The target is a ribonuclease P protein component from Nitrosomonadales: MVQTFPRRYRISRREGFSQILKTRAQTTSWFAIHWEDGKAGHARLGVTVSKRVVPTAVGRNRIKRLIREQFRAISRHGLSRDIVVRLRKQPGKTERLEAGKVLTDAFKRILAVNE

The starting binder is an antibody Fv: VH: EVKLEESGGGLVQPGGSMKLSCVASGFDDEPDEANWVRQSPEKGLEWVAEISKYRGQLVTYYAESVKGRFTISSDKSKRSVYLQMNNLRAEDTGIYFCSLIFDMVTYWGQGTLVTVSS VL: QAVVTQESALTTSPGETVTLTCRSSTGAVTDSHNPNWVQEKPDHLFTGLIGGTDDRNPGVPARFSGSLIGDKAALTITGAQTDDEAIYFCALWISKRWVFGGGTKLTVL

Folding the sequences together gives this model.
Amino acid sequence: MVQTFPRRYRISRREGFSQILKTRAQTTSWFAIHWEDGKAGHARLGVTVSKRVVPTAVGRNRIKRLIREQFRAISRHGLSRDIVVRLRKQPGKTERLEAGKVLTDAFKRILAVNE
Amino acid sequence: EVKLEESGGGLVQPGGSMKLSCVASGFDDEPDEANWVRQSPEKGLEWVAEISKYRGQLVTYYAESVKGRFTISSDKSKRSVYLQMNNLRAEDTGIYFCSLIFDMVTYWGQGTLVTVSS
Amino acid sequence: QAVVTQESALTTSPGETVTLTCRSSTGAVTDSHNPNWVQEKPDHLFTGLIGGTDDRNPGVPARFSGSLIGDKAALTITGAQTDDEAIYFCALWISKRWVFGGGTKLTVL
Repeated sequence: MVQTFPRRYRISRREGFSQILKTRAQTTSWFAIHWEDGKAGHARLGVTVSKRVVPTAVGRNRIKRLIREQFRAISRHGLSRDIVVRLRKQPGKTERLEAGKVLTDAFKRILAVNE
Repeated sequence: EVKLEESGGGLVQPGGSMKLSCVASGFDDEPDEANWVRQSPEKGLEWVAEISKYRGQLVTYYAESVKGRFTISSDKSKRSVYLQMNNLRAEDTGIYFCSLIFDMVTYWGQGTLVTVSS
Repeated sequence: QAVVTQESALTTSPGETVTLTCRSSTGAVTDSHNPNWVQEKPDHLFTGLIGGTDDRNPGVPARFSGSLIGDKAALTITGAQTDDEAIYFCALWISKRWVFGGGTKLTVL
């Protein structure tokens, strides 16, 4: 069964990214990952990808989907935190597996998921 | 085309009040954040106030120099941001700019001059 | 009180690379300070260049880039043009307040 990414796990633009983007960050070569304590009882994710980093709308949506997929696998098991991921640099084709691991490891640390 | 139009500036005596307006057009959605920033020869650019959403609710922040005297607000239906300024002082003199952030992009208006002088 | 410091003036030549810096009195500048860069041209014409450290605004030439270098935010102009002569401000989010630097006057000769 393919897991969905329900809206209750999303931080929408209408809710506001600006305050979370001004909070704690864990920065990697591809991602800046901002977070704060949440109130939802579960983790939530927002994603921002600028046109400068990924010029096409199709490419931006693809990267957002990949980030959301990494989050979905972990979000059921961790702290109630609101996380916004900002793409700093698009990973190349040969870098995608490592970028996914970097994201997963960061989410585990932020959500305090021990394995 | 994105446009920000400020209005409401002018001459006012110390202790007086004034309300500035900023009308935004050319956006499909509401901005993520709005700010008032002022410029004077003595102090350069000085941030005044912010209004934004946090967990779906409006939140506001103020420079220490204006806290308690100024109130930032917005009206989504009019695509407008306001700055109510009370108990104005000479040091509040300057050109006041509306600045909006939408999807990490910052837009600026043309400014409106506020002169506080007796 | 947090103070944001920029070079007061820099001079460069067309085709050269120039880097403007933005330092905080509170310590190292990070992405959580949400560094922003704004250009001012006569008469009080402000144009947003960079938000969120390195996000270039639409329509801003590719020669402008933002980064963190050491403990500072930086704006780099690669291949400066005479039209880049302007005042450049940075702003940092510190303790729930935006703090502007004093601005750098860039001269291109």

The site is rich in arginine and lysine. It takes in a helical stretch of the target from R13 to K22, strand residues including E36, D82 and R86, and a loop around K51 and R52. Antibody residues are labelled VH or VL and numbered sequentially along each chain. Every structure and binding effect described here is computed, so however believable it seems, none has been measured.

What happens with K to R at position 53 of VH, in CDR-H2?

Result: The substitution is predicted to be helpful, and this mutant becomes the current lead. Lysine and arginine both only graze the target's R14, E15, G16 and Q19, so local contacts do not explain the gain. Elsewhere, VL R56 picks up a backbone hydrogen bond to the target's R52.

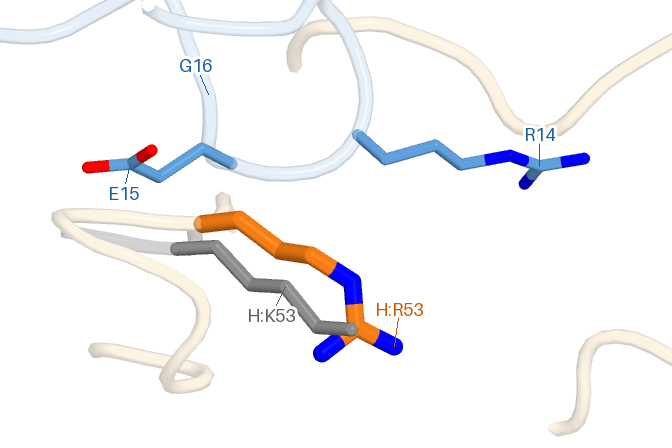
VH K to R at position 53 near the target's R14, E15 and G16, with the old side chain gray, the new one orange and target residues blue. In every panel, a dashed line is a polar contact in that particular model; the description keeps to bonds found in a majority of the models.

With VH R53 carried forward, what does D to Q at position 103 of VH, in CDR-H3, do?

Result: It is predicted to be harmless but no improvement, so the lead stands. The aspartate lies at the fringe of the target's R13 and T48 to K51, while glutamine rests against R13. The charge seems dispensable, perhaps because it has no firm partner.

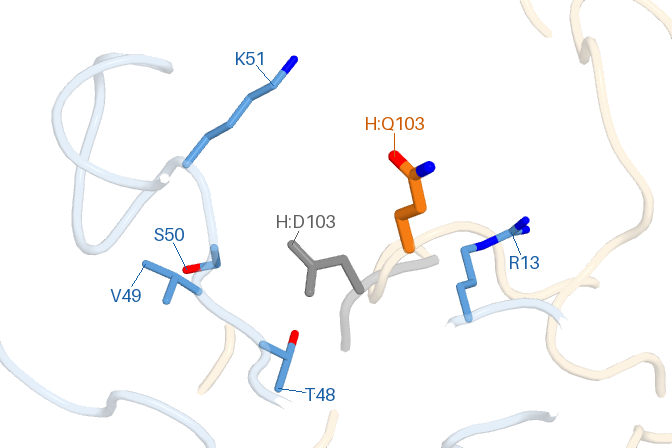
VH D to Q at position 103, with the target's R13 and T48 to K51.

How does D to S at position 32 of VH, in CDR-H1, fare?

Result: This mutant is predicted to be harmful. The aspartate forms a salt bridge with the target's R13, whereas the short, neutral serine merely brushes S18. VL R56 also loses its hydrogen bond to the target's R52. Unlike the previous aspartate, this one has a definite partner, which probably accounts for the cost.

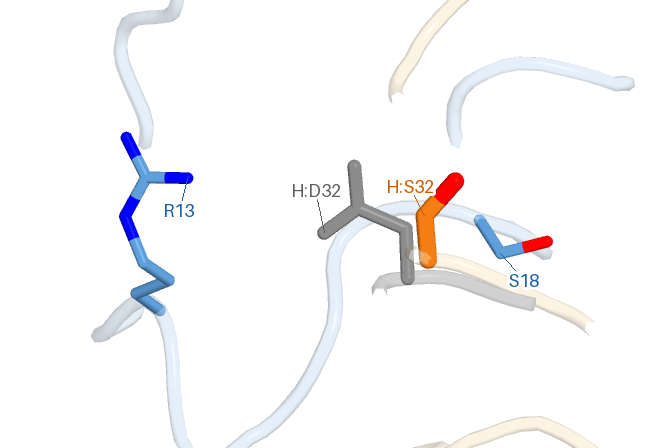
VH D to S at position 32, with the target's R13 and S18.

What about the neighbouring residue, with E to Q at position 33 of VH?

Result: The change is predicted to be very harmful. Glutamate makes a hydrogen bond to the target's S18 and a salt bridge with K22, but glutamine hardly reaches either. VH Y61 loses its hydrogen bond to the target's Q19 as well. Since the two side chains are nearly the same shape, the missing charge is the likely cause.

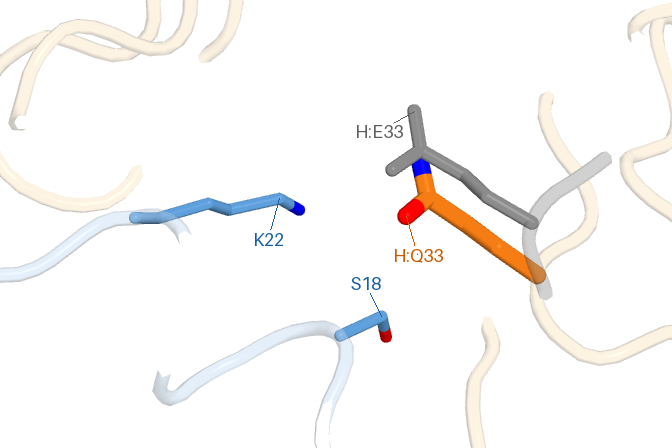
VH E to Q at position 33, with the target's S18 and K22.

What follows from N to D at position 34 of VL, in CDR-L1?

Result: This substitution is predicted to be strongly harmful. The asparagine lies against the target's K22, so an acid might look like a natural partner. However, the mutant cannot be placed reliably on the target, leaving no new contacts to interpret. One possibility is that the position needs the amide's hydrogen bond donor, which aspartate lacks.

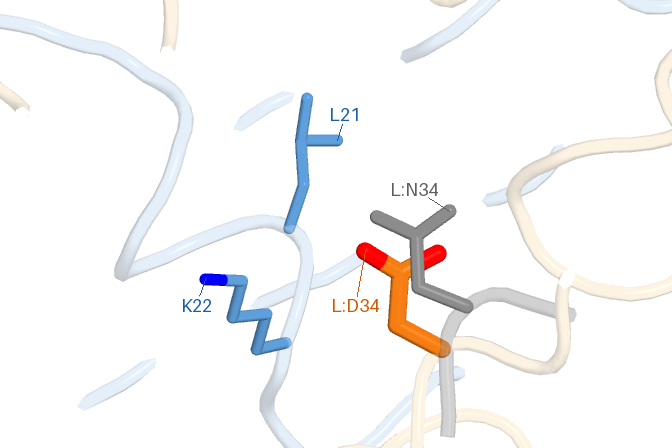
VL N to D at position 34, with the target's L21 and K22.

How does the complex respond to D to W at position 55 of VL, in CDR-L2?

Result: The swap is predicted to be harmless, without displacing the current lead. A salt bridge with the target's R52 gives way to tryptophan lying against R52 and V53, and VH Y61 loses its hydrogen bond to the target's Q19. The broad ring may recover through surface contact roughly what is lost with the charge.

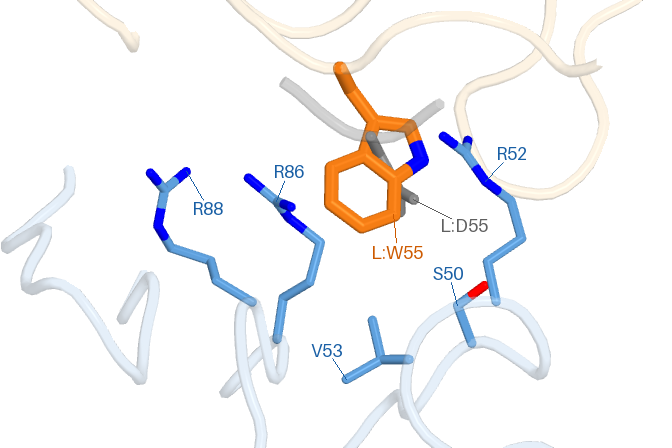
VL D to W at position 55, with the target's S50, R52, V53, R86 and R88.

Back in CDR-H1, what is the effect of D to I at position 32 of VH?

Result: Isoleucine is predicted to be very harmful. The salt bridge with the target's R13 disappears, and the new side chain finds no lasting contact. VL S32 also comes away from the target's T23. As with serine, nothing appears to replace the charge pairing.

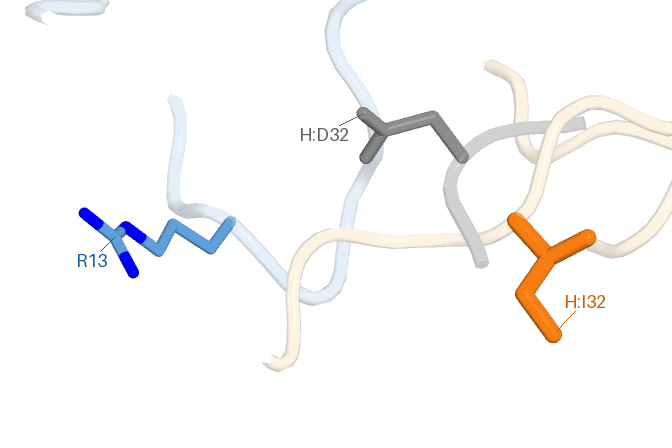
VH D to I at position 32, with the target's R13.

What comes of P to V at position 58 of VL, in CDR-L2?

Result: Predicted to be helpful, this mutant becomes the current lead. Proline has no consistent contact with the target, whereas valine settles against its R52. VL R56 now leans on that arginine too, and VL D31 meets the target's A25. The hydrocarbon stem of an arginine is a usable nonpolar surface, and removing proline may also let the loop adjust.

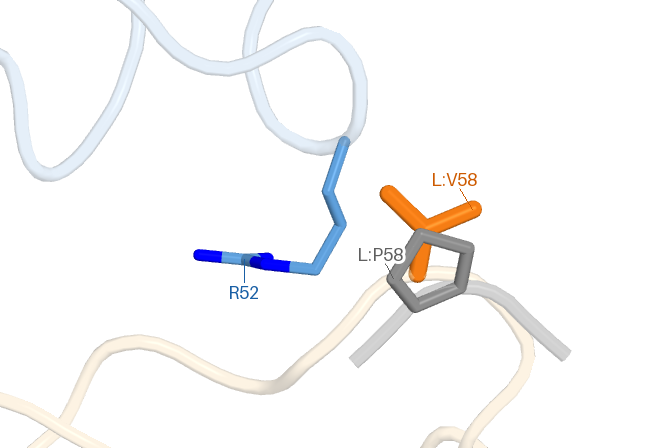
VL P to V at position 58, with the target's R52.

With VH R53 and VL V58 in place, what does R to I at position 55 of VH, in CDR-H2, bring?

Result: It is predicted to be severely harmful. Although close to the target's positive K39 and R44, the arginine forms salt bridges with E36 and D82 and a hydrogen bond to the D37 backbone. Isoleucine keeps a backbone hydrogen bond with the target's E15 and touches I11 and R44, but gives up those side-chain bonds. VH Y54 also loses hold of the target's E36. New contacts here and nearby apparently cannot repay the lost polar network.

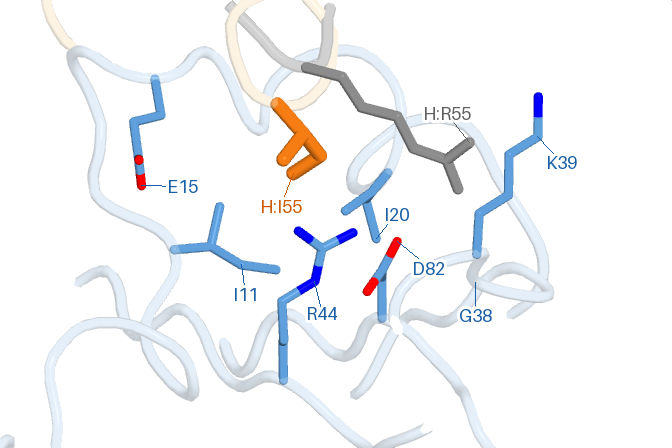
VH R to I at position 55, with the target's I11, E15, K39, R44 and D82.

What if the substitution is R to S at position 53 of VH?

Result: Serine is predicted to be very harmful. Both residues only skim the target's R14, E15 and G16, so direct contacts again offer little explanation. Farther off, VH D28 gains a salt bridge with the target's K51, while VL D31 and VL N34 lose contacts. A long basic side chain here may help set the loop's shape or the antibody's angle of approach.

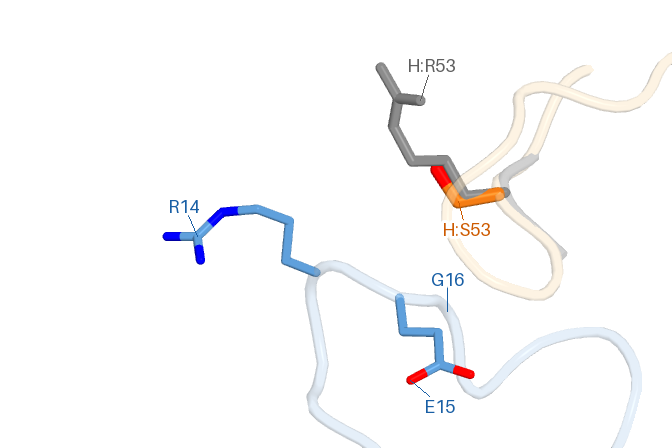
VH R to S at position 53, with the target's R14, E15 and G16.

How does N to F at position 34 of VL turn out?

Result: The mutant is predicted to be strongly harmful. In the current lead, the asparagine touches the target's K22 and forms a hydrogen bond to the L21 backbone. Phenylalanine touches both residues but cannot make that bond, and VL D31 leaves the target's A25. Together with the aspartate mutant, this suggests a need for a small, neutral hydrogen bond donor.

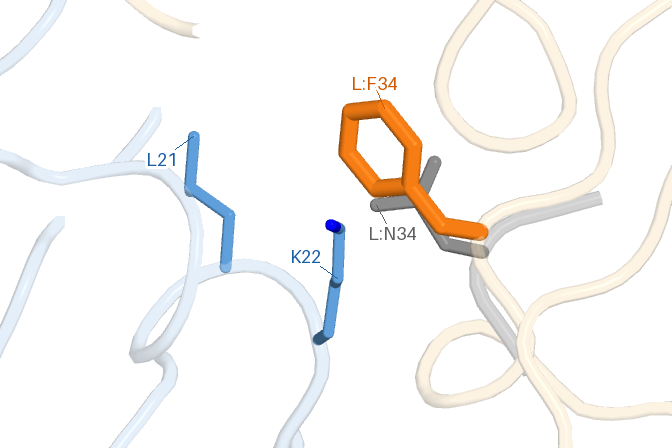
VL N to F at position 34, with the target's L21 and K22.

What does R to S at position 55 of VH do?

Result: This change is predicted to be very harmful. Only the backbone hydrogen bond with the target's E15 survives, and the links to E36, D37, K39 and D82 vanish. VL V58 also parts from the target's R52. Since serine and isoleucine both fall short, arginine's reach and charge are probably what count.

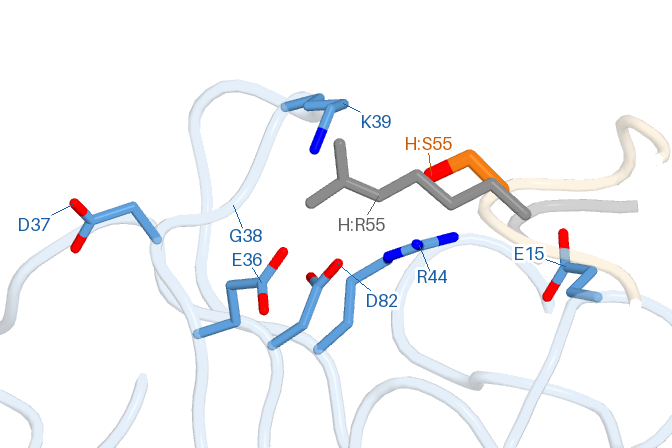
VH R to S at position 55, with the target's E15, E36, D37, K39 and D82.

What about a charge reversal, R to D at position 56 of VL, in CDR-L2?

Result: The reversal is predicted to be highly harmful. Aspartate stays against the target's R52 and replaces a meeting of like charges with a salt bridge. Yet the backbone hydrogen bond to that residue goes, as does the bond from VL N34 to the target's L21. The overall fit may matter more here than one attractive charge pair.

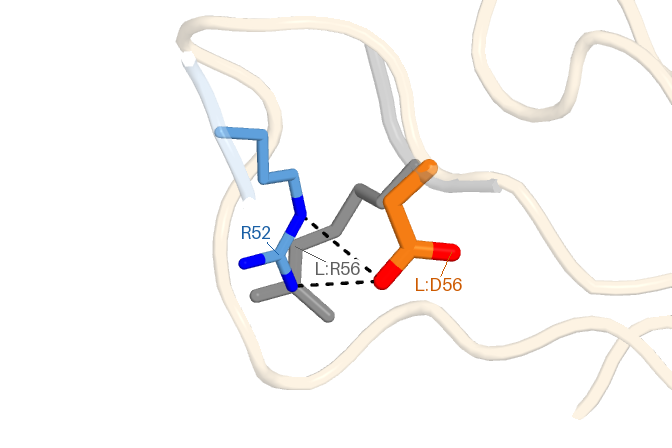
VL R to D at position 56, with the target's R52.

How does D to T at position 32 of VH compare with the current lead?

Result: Threonine is predicted to be very harmful. It sits against the target's S18 and gives up the salt bridge with R13. VH D103 takes up that arginine, and VH S52 replaces VH E33 in bonding to the target's S18, but the rearrangement does not rescue the mutant. Serine, isoleucine and threonine all point to a need for the acid at this position.

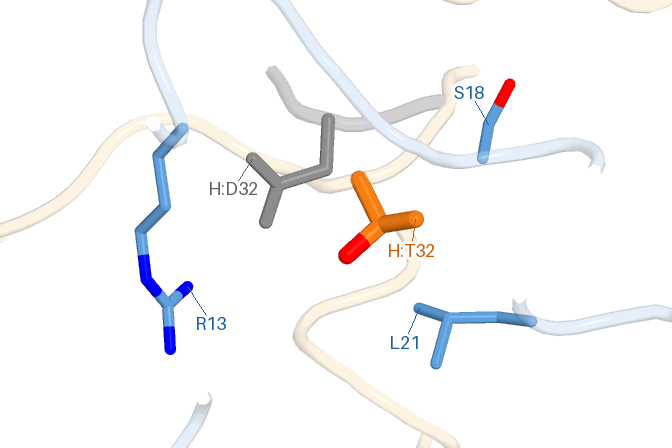
VH D to T at position 32, with the target's R13, S18 and L21.

What happens with V to L at position 58 of VL?

Result: Leucine is predicted to be helpful, and the mutant becomes the current lead. Where valine touches only the target's R52, leucine lies against both K51 and R52. Its extra length plausibly covers more of their hydrocarbon stems.

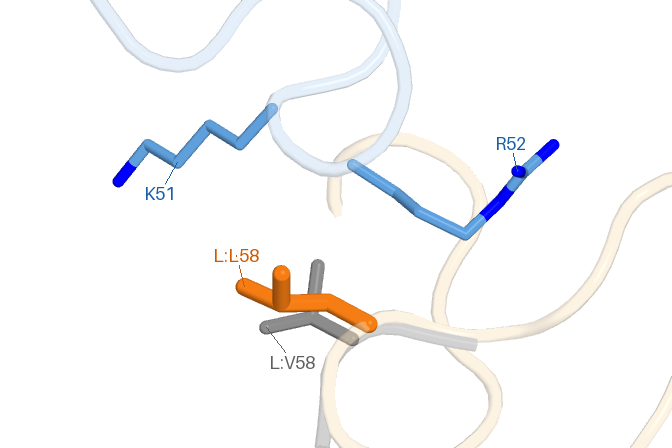
VL V to L at position 58, with the target's K51 and R52.

This mutant is the best overall and is predicted to bind far better than the start, with a confidently modelled interface. It differs by K to R at position 53 of VH and P to L at position 58 of VL.

Its sequence is: VH: EVKLEESGGGLVQPGGSMKLSCVASGFDDEPDEANWVRQSPEKGLEWVAEISRYRGQLVTYYAESVKGRFTISSDKSKRSVYLQMNNLRAEDTGIYFCSLIFDMVTYWGQGTLVTVSS VL: QAVVTQESALTTSPGETVTLTCRSSTGAVTDSHNPNWVQEKPDHLFTGLIGGTDDRNLGVPARFSGSLIGDKAALTITGAQTDDEAIYFCALWISKRWVFGGGTKLTVL

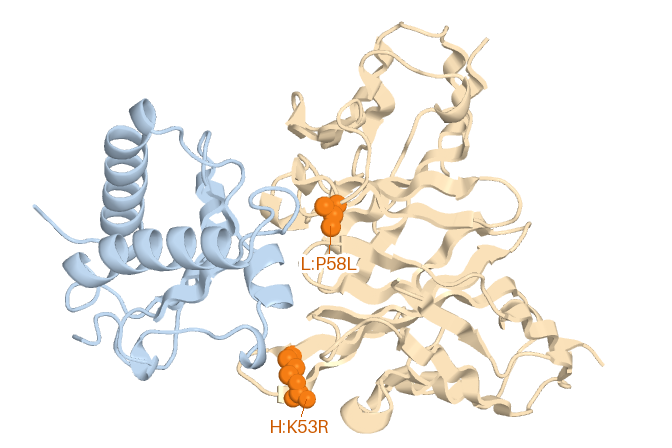
The whole final complex, with the target pale blue, the antibody pale orange and the side chains that differ from the start as orange spheres.

For this target, the predictions favor charges with well-placed partners: aspartate at VH 32 for the target's R13, glutamate at VH 33 for its S18 and K22, and arginine at VH 55 for its E36 and D82. They favor asparagine at VL 34, bonded to the target's L21 backbone, and a nonpolar side chain at VL 58, with leucine the best of those tried against the target's K51 and R52. Arginine is also preferred at VH 53 and VL 56, for less evident reasons, while VH 103 tolerates glutamine and VL 55 tolerates tryptophan.

The predictions argue against neutralizing the paired charges in VH, shrinking VH 53, or putting a bulky ring at VL 34. They also discourage adding acids simply because the target is basic, since aspartate at either VL 34 or VL 56 is predicted to be very harmful despite a positive target residue close by.